Q: How does a binder grip a site where greasy leucines on β-strands lie among polar side chains and loops whose backbone needs hydrogen-bond partners? That is the problem posed by a glyoxalase from an Actinomycetes bacterium.

The target sequence is: MRLHHVNIAVHPDLLEAEMGFLAGCLGLSRLDPGPELAERARWYEFPDGSQVHLSRTTDPISTRPGHIALDVGDALDEIDQRLVAAGLSPQRQQGREPAVSLVSDPAGHLWELRAPD

The starting 93-residue minibinder is: SDAQLAAVLAAAHEEVDDPDSDDFYALIWYWFKFAALAKNPRYRDNPEHLALVEAVQAVWQNPKFKPSSIPELKRELRRLVEFLERQVAARAQ

Here is the predicted structure of the unmutated complex.
Amino acid sequence: MRLHHVNIAVHPDLLEAEMGFLAGCLGLSRLDPGPELAERARWYEFPDGSQVHLSRTTDPISTRPGHIALDVGDALDEIDQRLVAAGLSPQRQQGREPAVSLVSDPAGHLWELRAPD
Amino acid sequence: SDAQLAAVLAAAHEEVDDPDSDDFYALIWYWFKFAALAKNPRYRDNPEHLALVEAVQAVWQNPKFKPSSIPELKRELRRLVEFLERQVAARAQ
């Protein structure tokens, strides 16, 4: 059993910013969903083949969301720098081993970015 | 929007007042929402707002933070929530 993908709901006005977070900050590769889905599908792939899919919603943000945790290998400092450059506010936890940064993405979802155990 | 903010504030207030709630990541999610308001033109930088944001951050970013620190985190977050609720109410007048 392994994770195939997660779906993240995004307000349409924030879609481009969320795409920039996934591709530009996290470094995910965008997948081609094929011609029938190309207009609407926004899919991204991690190096291990698991995926993030963006869907659109105008519904209010949940008041008790879960969060996504990523093992980012040795890239945590580089990713934090790209997040800051994108105007986001990654918060490196002090004294934490392994190293962890928490960040809210443009769509308002919480991510835990961590070095390997 | 002010209506969405009011809804998030009400949910946060309920969370910090619930003695059975200990969801650290939910509290940090609320903190991110309320800290981001300093960049929103409608809420202009306010020294009291920024100080309250920093007070909450100092608790959960403390290297000695542990599960027994959650009540302190909730107390500081409540102060931030109550401040913002007053700001929202004043703007609705």
């Amino acid at each position: 059993m392994r994770l195939h993908h997660v779906n993240i709901a995004v307000h349409p006005d924030l879609l481009e910013a969320e795409m920039g977070f996934l591709a530009g900050c996290l470094g995910l590769s965008r997948l081609d969903p094929g011609p029938e889905l190309a207009e609407r599908a926004r899919w991204y792939e991690f190096p291990d083949g698991s995926q993030v899919h963006l869907s659109r919603t105008t519904d209010p943000i949940s008041t008790r969301p879960g969060h996504i945790a990523l093992d980012v290998g040795d890239a945590l400092d580089e990713i934090d720098q790209r997040l800051v450059a994108a105007g986001l506010s990654p918060q490196r936890q002090q004294g934490r081993e392994p190293a962890v940064s928490l960040v809210s993405d443009p769509a308002g979802h919480l991510w835990e970015l961590r070095a390997p155990d | 929007s002010d209506a969405q903010l009011a809804a998030v504030l009400a949910a946060a207030h309920e969370e910090v007042d619930d003695p059975d709630s200990d969801d650290f990541y939910a509290l940090i999610w609320y903190w991110f929402k309320f800290a981001a308001l300093a960049k929103n033109p409608r809420y202009r930088d306010n020294p009291e707002h920024l100080a309250l944001v920093e007070a909450v951050q100092a608790v959960w970013q403390n290297p000695k933070f542990k599960p027994s620190s959650i009540p302190e985190l909730k107390r500081e977050l409540r102060r931030l929530v109550e401040f913002l609720e007053r700001q929202v109410a004043a703007r609705a007048q």

A: It has to cover nonpolar surface without stranding polar groups. All structures and binding effects here are computed by a predictive model, and none is measured. Each design mutates the best one so far, called the reference, and is compared with it.

Q: The binder's Tyr25 rests against the target's His67, Leu102 and Leu110. Does Tyr25 to Glu leave the target bound more firmly?

A: No, less firmly, by prediction. Glu25 keeps His67 but loses both leucines and sits near the target's Glu112. Lost nonpolar contact and charge repulsion probably both contribute.

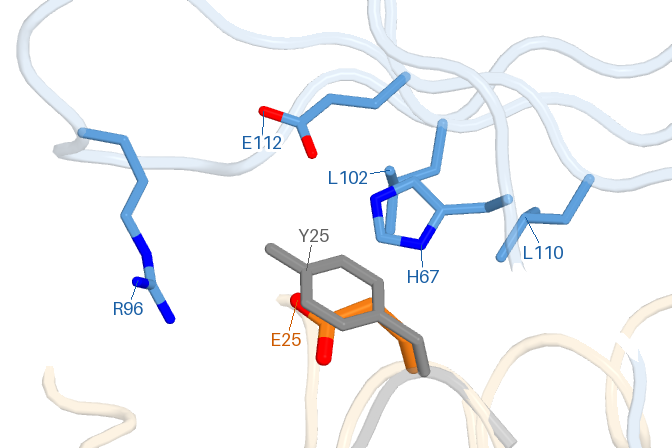
Tyr25 to Glu, with the old side chain gray, the new one orange, and target residues including His67, Leu102, Leu110 and Glu112 blue. Only one of the repeated predictions is pictured each time, with dashes for its possible hydrogen bonds; the text counts only contacts that most of the models share.

Q: Trp29 touches the target's Ile61, Thr63, Pro65 and Leu110, and both it and Lys33 hydrogen-bond to the backbone of target Gly108. How do Trp29 to Phe and Lys33 to Gln together affect the bound state?

A: The modelled bound state is greatly stabilised, and this becomes the reference. Phe29 keeps only Ile61, Thr63 and Pro65, while Gln33 retains the Gly108 bond. A smaller ring may fit the loop better, or a neutral amide may be easier to bury than lysine, but the effects cannot be separated.

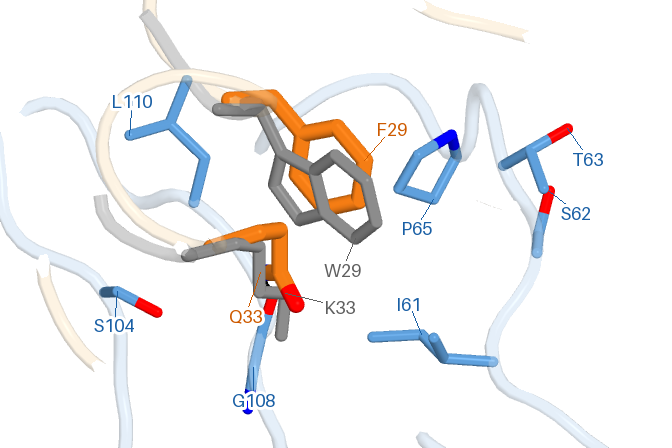
Trp29 to Phe and Lys33 to Gln, with target Ile61, Thr63, Pro65, Gly108 and Leu110.

Q: Phe32 lies across the target's Gln91, Leu102, Val103, Ser104 and Leu110. Would Phe32 to Met bind less well?

A: Yes, much less well, the model predicts. Met32 misses Gln91 and Leu110, and other losses include the bond from Gln33 to target Gly108. A flexible chain probably supports this patch less well than a broad, rigid ring.

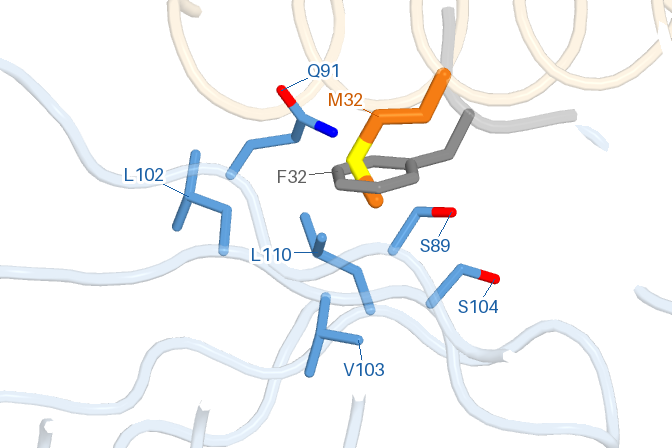
Phe32 to Met, with target Gln91, Leu102, Val103, Ser104 and Leu110.

Q: Ala7 grazes target Thr63, while Phe29 meets Ile61, Thr63 and Pro65 on that loop. How do Ala7 to Ser and Phe29 to Met alter recognition?

A: Predicted recognition worsens sharply. Ser7 has no lasting contact, Met29 keeps only Pro65, and the binder's Ile28 and Gln33 lose their partners. Removing the ring is a plausible cause, though serine may share the blame.

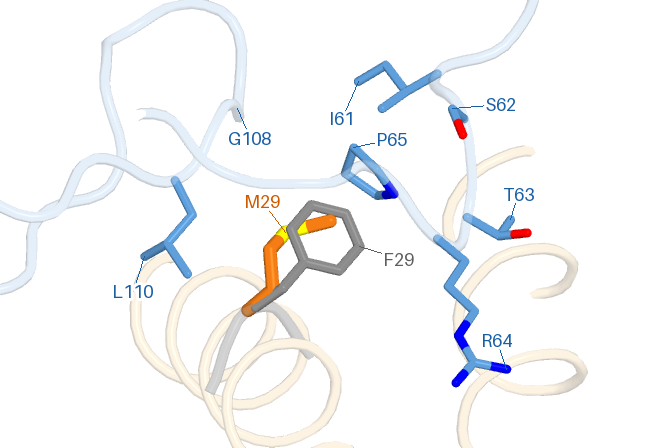
Phe29 to Met, with target Ile61, Thr63 and Pro65.

Q: Gln57 hydrogen-bonds to target Gln91. Where does Gln57 to Glu stand relative to the reference?

A: Behind it in computed binding. Glu57 hardly reaches Gln91. An amide can donate a hydrogen bond and a carboxylate cannot, which may explain the difference.

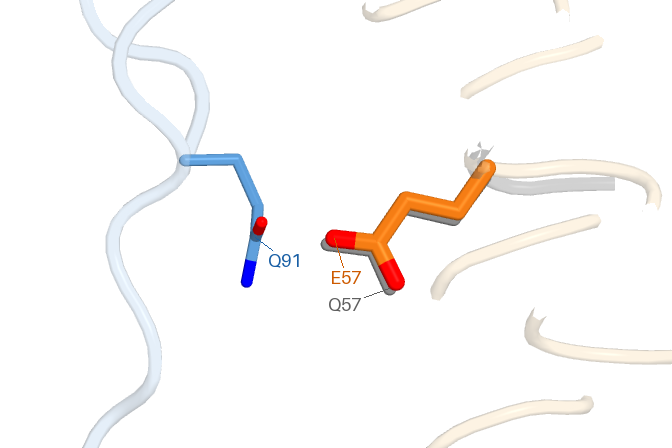
Gln57 to Glu, with target Gln91.

Q: Phe32 covers the strand patch, and Lys39 bonds to the backbone of target Gly87. Do Phe32 to Leu and Lys39 to Gln give a firmer hold?

A: No, the expected hold is far weaker. Leu32 reaches only target Val103 and Ser104, Gln39 has no stable partner, and Gln33 switches from target Gly108 to Ser104. Hydrophobicity alone seems insufficient at position 32, although the lost lysine bond may matter too.

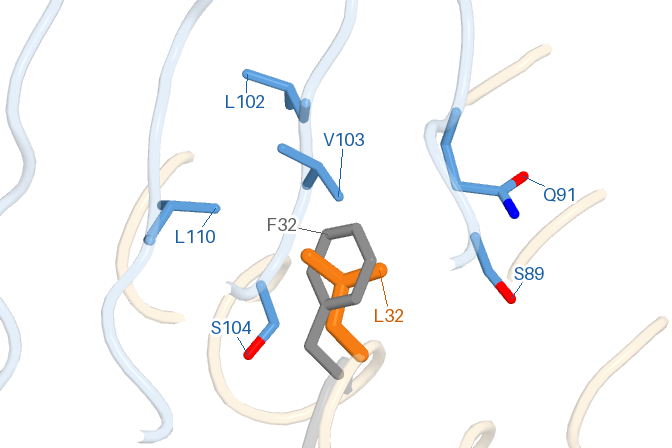
Phe32 to Leu, with target Gln91, Leu102, Val103 and Ser104.

Q: Tyr30 hydrogen-bonds to the backbone of target Thr63. What does Tyr30 to His do to the bound state?

A: It is strongly destabilised in the model. His30 only brushes Thr63, probably being too short to replace the tyrosine hydroxyl. The salt bridge from Glu15 to target Arg64 also goes, as do the contacts of Tyr25 with target Leu110 and Gln33 with target Gly108.

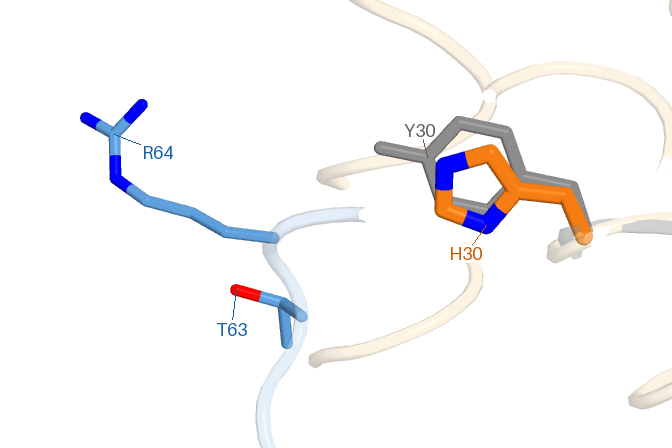
Tyr30 to His, with target Thr63 and Arg64.

Q: Ala26 skims target Arg64, and Gln61 bonds to target Gln91 and the Arg92 backbone. Would Ala26 to Asp with Gln61 to Lys bind less well?

A: Yes, predicted binding is much poorer. Asp26 meets target Pro65, Lys61 keeps only the Gln91 bond, and Glu15 loses its bridge to Arg64. Placing a charge against proline or losing the backbone bond could each be costly.

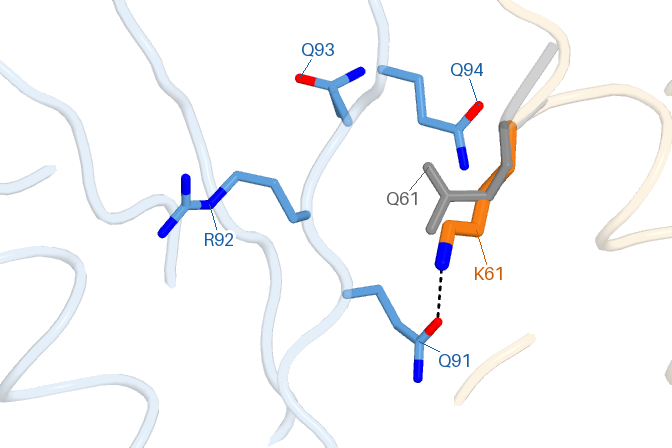
Gln61 to Lys, with target Gln91, Arg92, Gln93 and Gln94.

Q: Tyr25 covers the target's His67 and both leucines, and Phe29 lies along its Ile61 to Pro65 loop. How does recognition respond to Tyr25 to Gly with Phe29 to Tyr?

A: It is predicted to worsen. Gly25 scarcely contacts target Leu110, while Tyr29 touches target Pro65 and Leu110 and bonds to the Ser62 backbone. Glycine removes packing and tends to weaken helices, which the new bond may not offset.

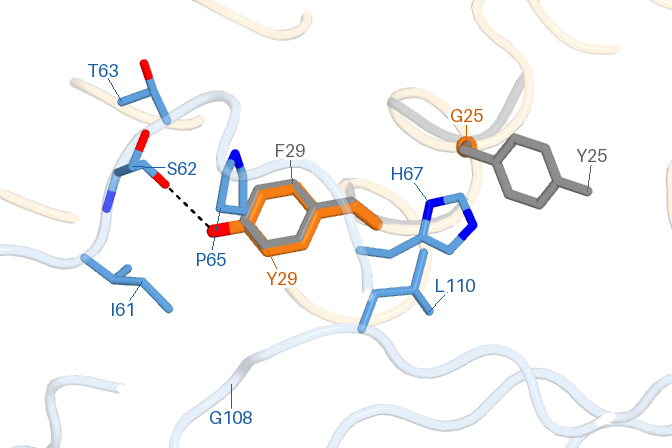
Tyr25 to Gly and Phe29 to Tyr, with target Ser62, Pro65, His67 and Leu110.

Q: Trp60 touches target Gln91 and Leu102, both also contacted by Phe32. Where does Phe32 to Met with Trp60 to Phe stand?

A: Far behind the reference, by prediction. Phe60 keeps only Gln91, and Gln33 loses its bond to target Gly108. Met32 retains all the ring's partners here, so any cost it carries may lie in how closely it fits. This pair does not reveal either mutation's share.

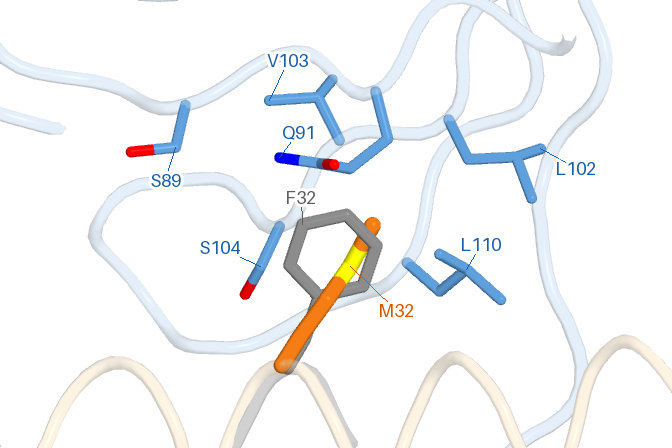
Phe32 to Met, with target Gln91, Leu102, Ser104 and Leu110.

Q: The patch under Phe32 includes polar Gln91 and Ser104 of the target. Does Phe32 to Ser hold it more firmly?

A: No, far less firmly in the model. Ser32 bonds to Ser104, but the binder shifts, bringing its N-terminal end to target Asp59 while Glu15, Tyr25 and Ile28 lose contacts. This suggests that the ring helps position the whole binder.

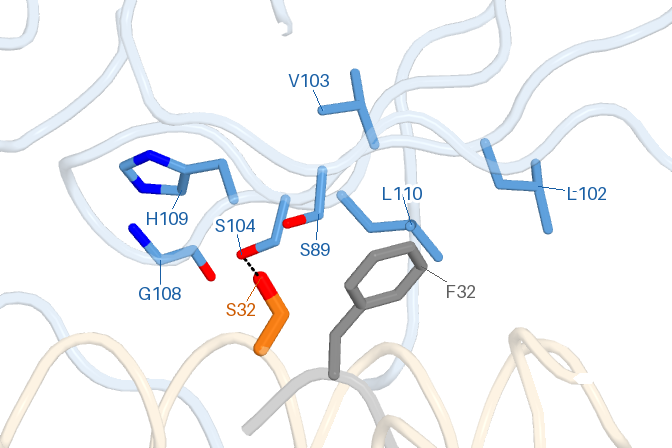
Phe32 to Ser, with target Leu102, Val103, Ser104 and Leu110.

Q: Ala7 lightly touches target Thr63, on the loop that Phe29 covers. How would you characterise the effect of Ala7 to Phe with Phe29 to Tyr?

A: The computed bound state is destabilised. Phe7 settles against Thr63, and Tyr29 bonds to the backbone of target Ser62 and touches Thr63, Pro65 and Leu110, leaving Ile61. Contacts are mostly gained, so they do not explain the result.

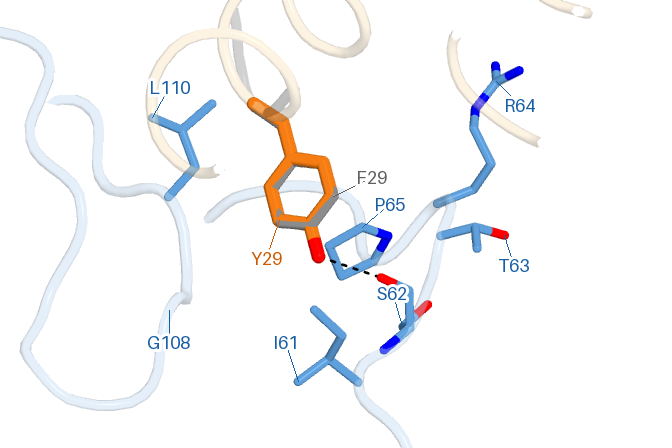
Phe29 to Tyr, with target Ile61, Ser62, Thr63, Pro65 and Leu110.

Q: The binder's Ser1 has no persistent contact with the target. Would Ser1 to Gly bind less well?

A: No, it is predicted to bind better, and it becomes the reference. Gly1 has no persistent contact either, so the interface offers no explanation.

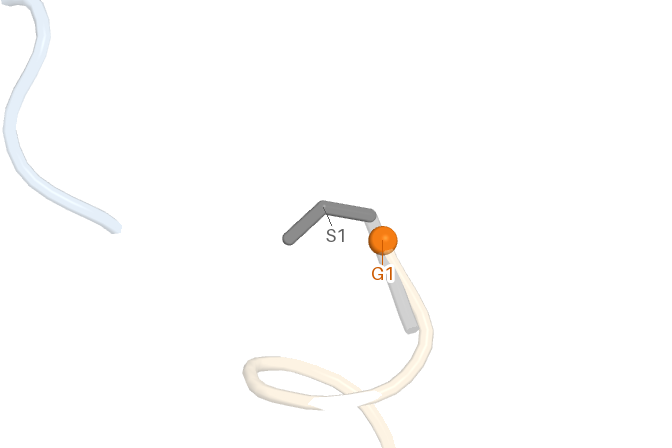
Ser1 to Gly, with no target residue near enough to draw.

Q: Gln4 leans on target Pro60, and Gln57 bonds to target Gln91. How do Gln4 to Val and Gln57 to Ile alter recognition?

A: Predicted recognition is far worse. The binder cannot be placed reliably, so its new contacts are unknown. Isoleucine cannot make the Gln91 bond, and both β-branched residues may strain their helices.

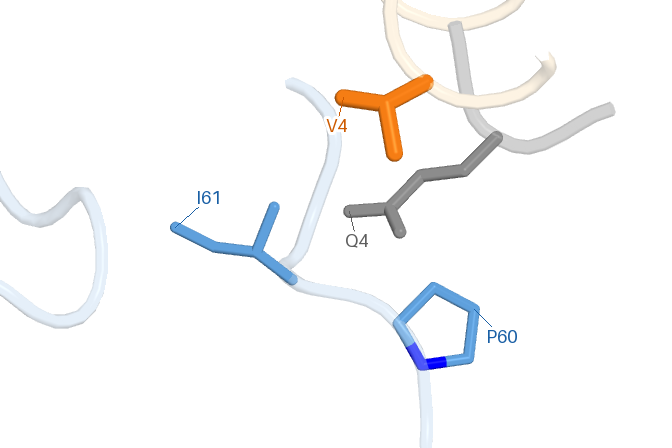
Gln4 to Val, overlaid on the reference pose, with target Pro60 and Ile61.

Q: Val8 just reaches target Thr63, and Tyr25 now touches target Glu112 as well as His67, Leu102 and Leu110. Where does Val8 to Asp with Tyr25 to Lys stand?

A: Far behind in expected binding, with no dependable bound arrangement. Lysine might in principle pair with Glu112, but losing the ring, or putting aspartate into the first helix, may outweigh any attraction.

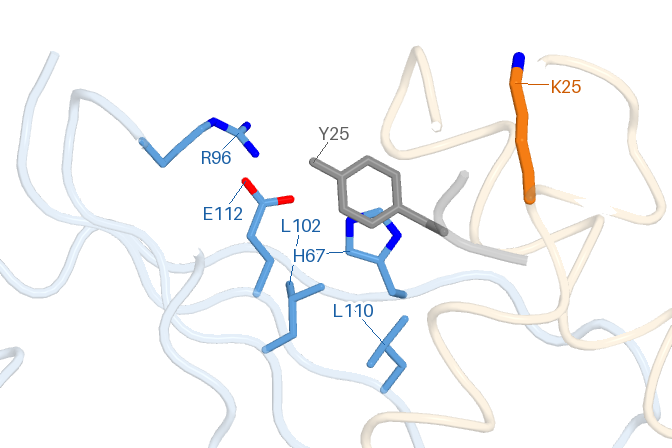
Tyr25 to Lys, overlaid on the reference pose, with target His67, Leu102, Leu110 and Glu112.

Q: Trp60 still rests on target Gln91 and Leu102. Does Trp60 to Phe alone leave the target bound more firmly?

A: Yes, more firmly by prediction, and it becomes the reference. Phe60 keeps Gln91 and gives up Leu102, so contacts alone do not explain the gain, though a smaller ring may fit more easily. The earlier paired setback probably stems from Met32.

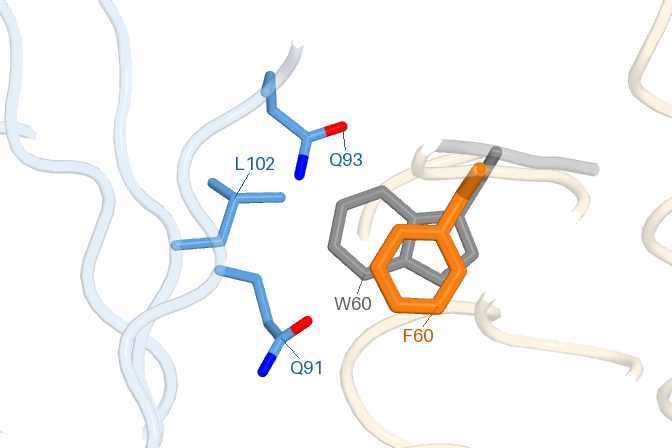
Trp60 to Phe, with target Gln91, Gln93 and Leu102.

Q: Tyr30 still bonds to the backbone of target Thr63. What is the impact of Tyr30 to Glu?

A: The modelled complex is greatly destabilised. Glu30 makes only glancing contact with Thr63, Asp23 loses a salt bridge to target Arg64, and Gln61 loses its bond to the target's Arg92 backbone. Like histidine, glutamate seems unable to reproduce tyrosine's reach and hydrogen bond.

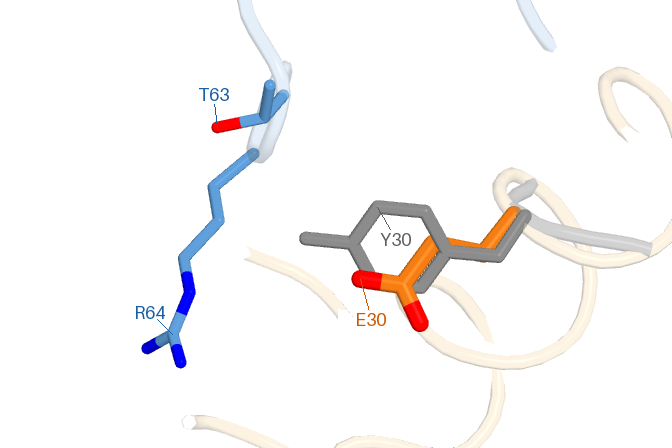
Tyr30 to Glu, with target Thr63 and Arg64.

Q: Which design is best overall?

A: The one carrying Ser1 to Gly, Trp29 to Phe, Lys33 to Gln and Trp60 to Phe. Its predicted binding is far better than the starting design's, and its interface is modelled with confidence.

Its sequence is: GDAQLAAVLAAAHEEVDDPDSDDFYALIFYWFQFAALAKNPRYRDNPEHLALVEAVQAVFQNPKFKPSSIPELKRELRRLVEFLERQVAARAQ

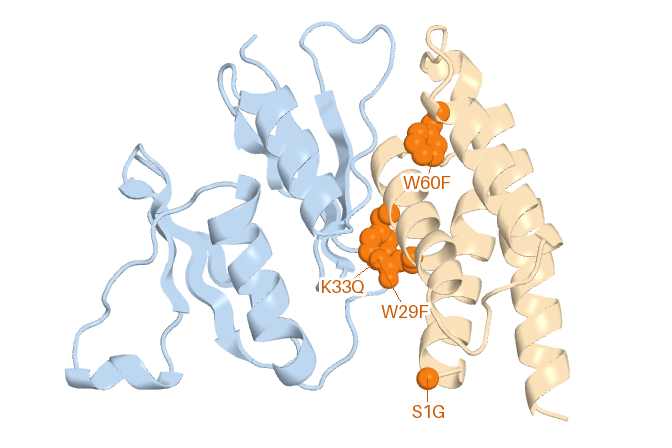
The final complex, with the target pale blue, the binder pale orange and the mutated side chains as orange spheres.

Q: What does this target want from a binder?

A: The predictions favor an aromatic face on the binder's second helix. Phe32 spans the target's strand patch, Tyr25 covers its His67 and leucines, and Tyr30 reaches its Thr63 backbone, and single mutations support all three. Phe29 against target Pro65 and Gln33 bonded to target Gly108 are favored as a pair.

Around that core, they favor the amides Gln57 and Gln61 bonding to target Gln91, with Phe rather than Trp at position 60. The binder's Glu15 and Asp23 pair with target Arg64, though neither is tested directly. The predictions argue against non-aromatic replacements at 25 and 32, shorter side chains at 30, and acids facing the target's Glu112 or Gln91. They also caution against adding contacts for their own sake, since a larger contact surface does not always improve modelled binding.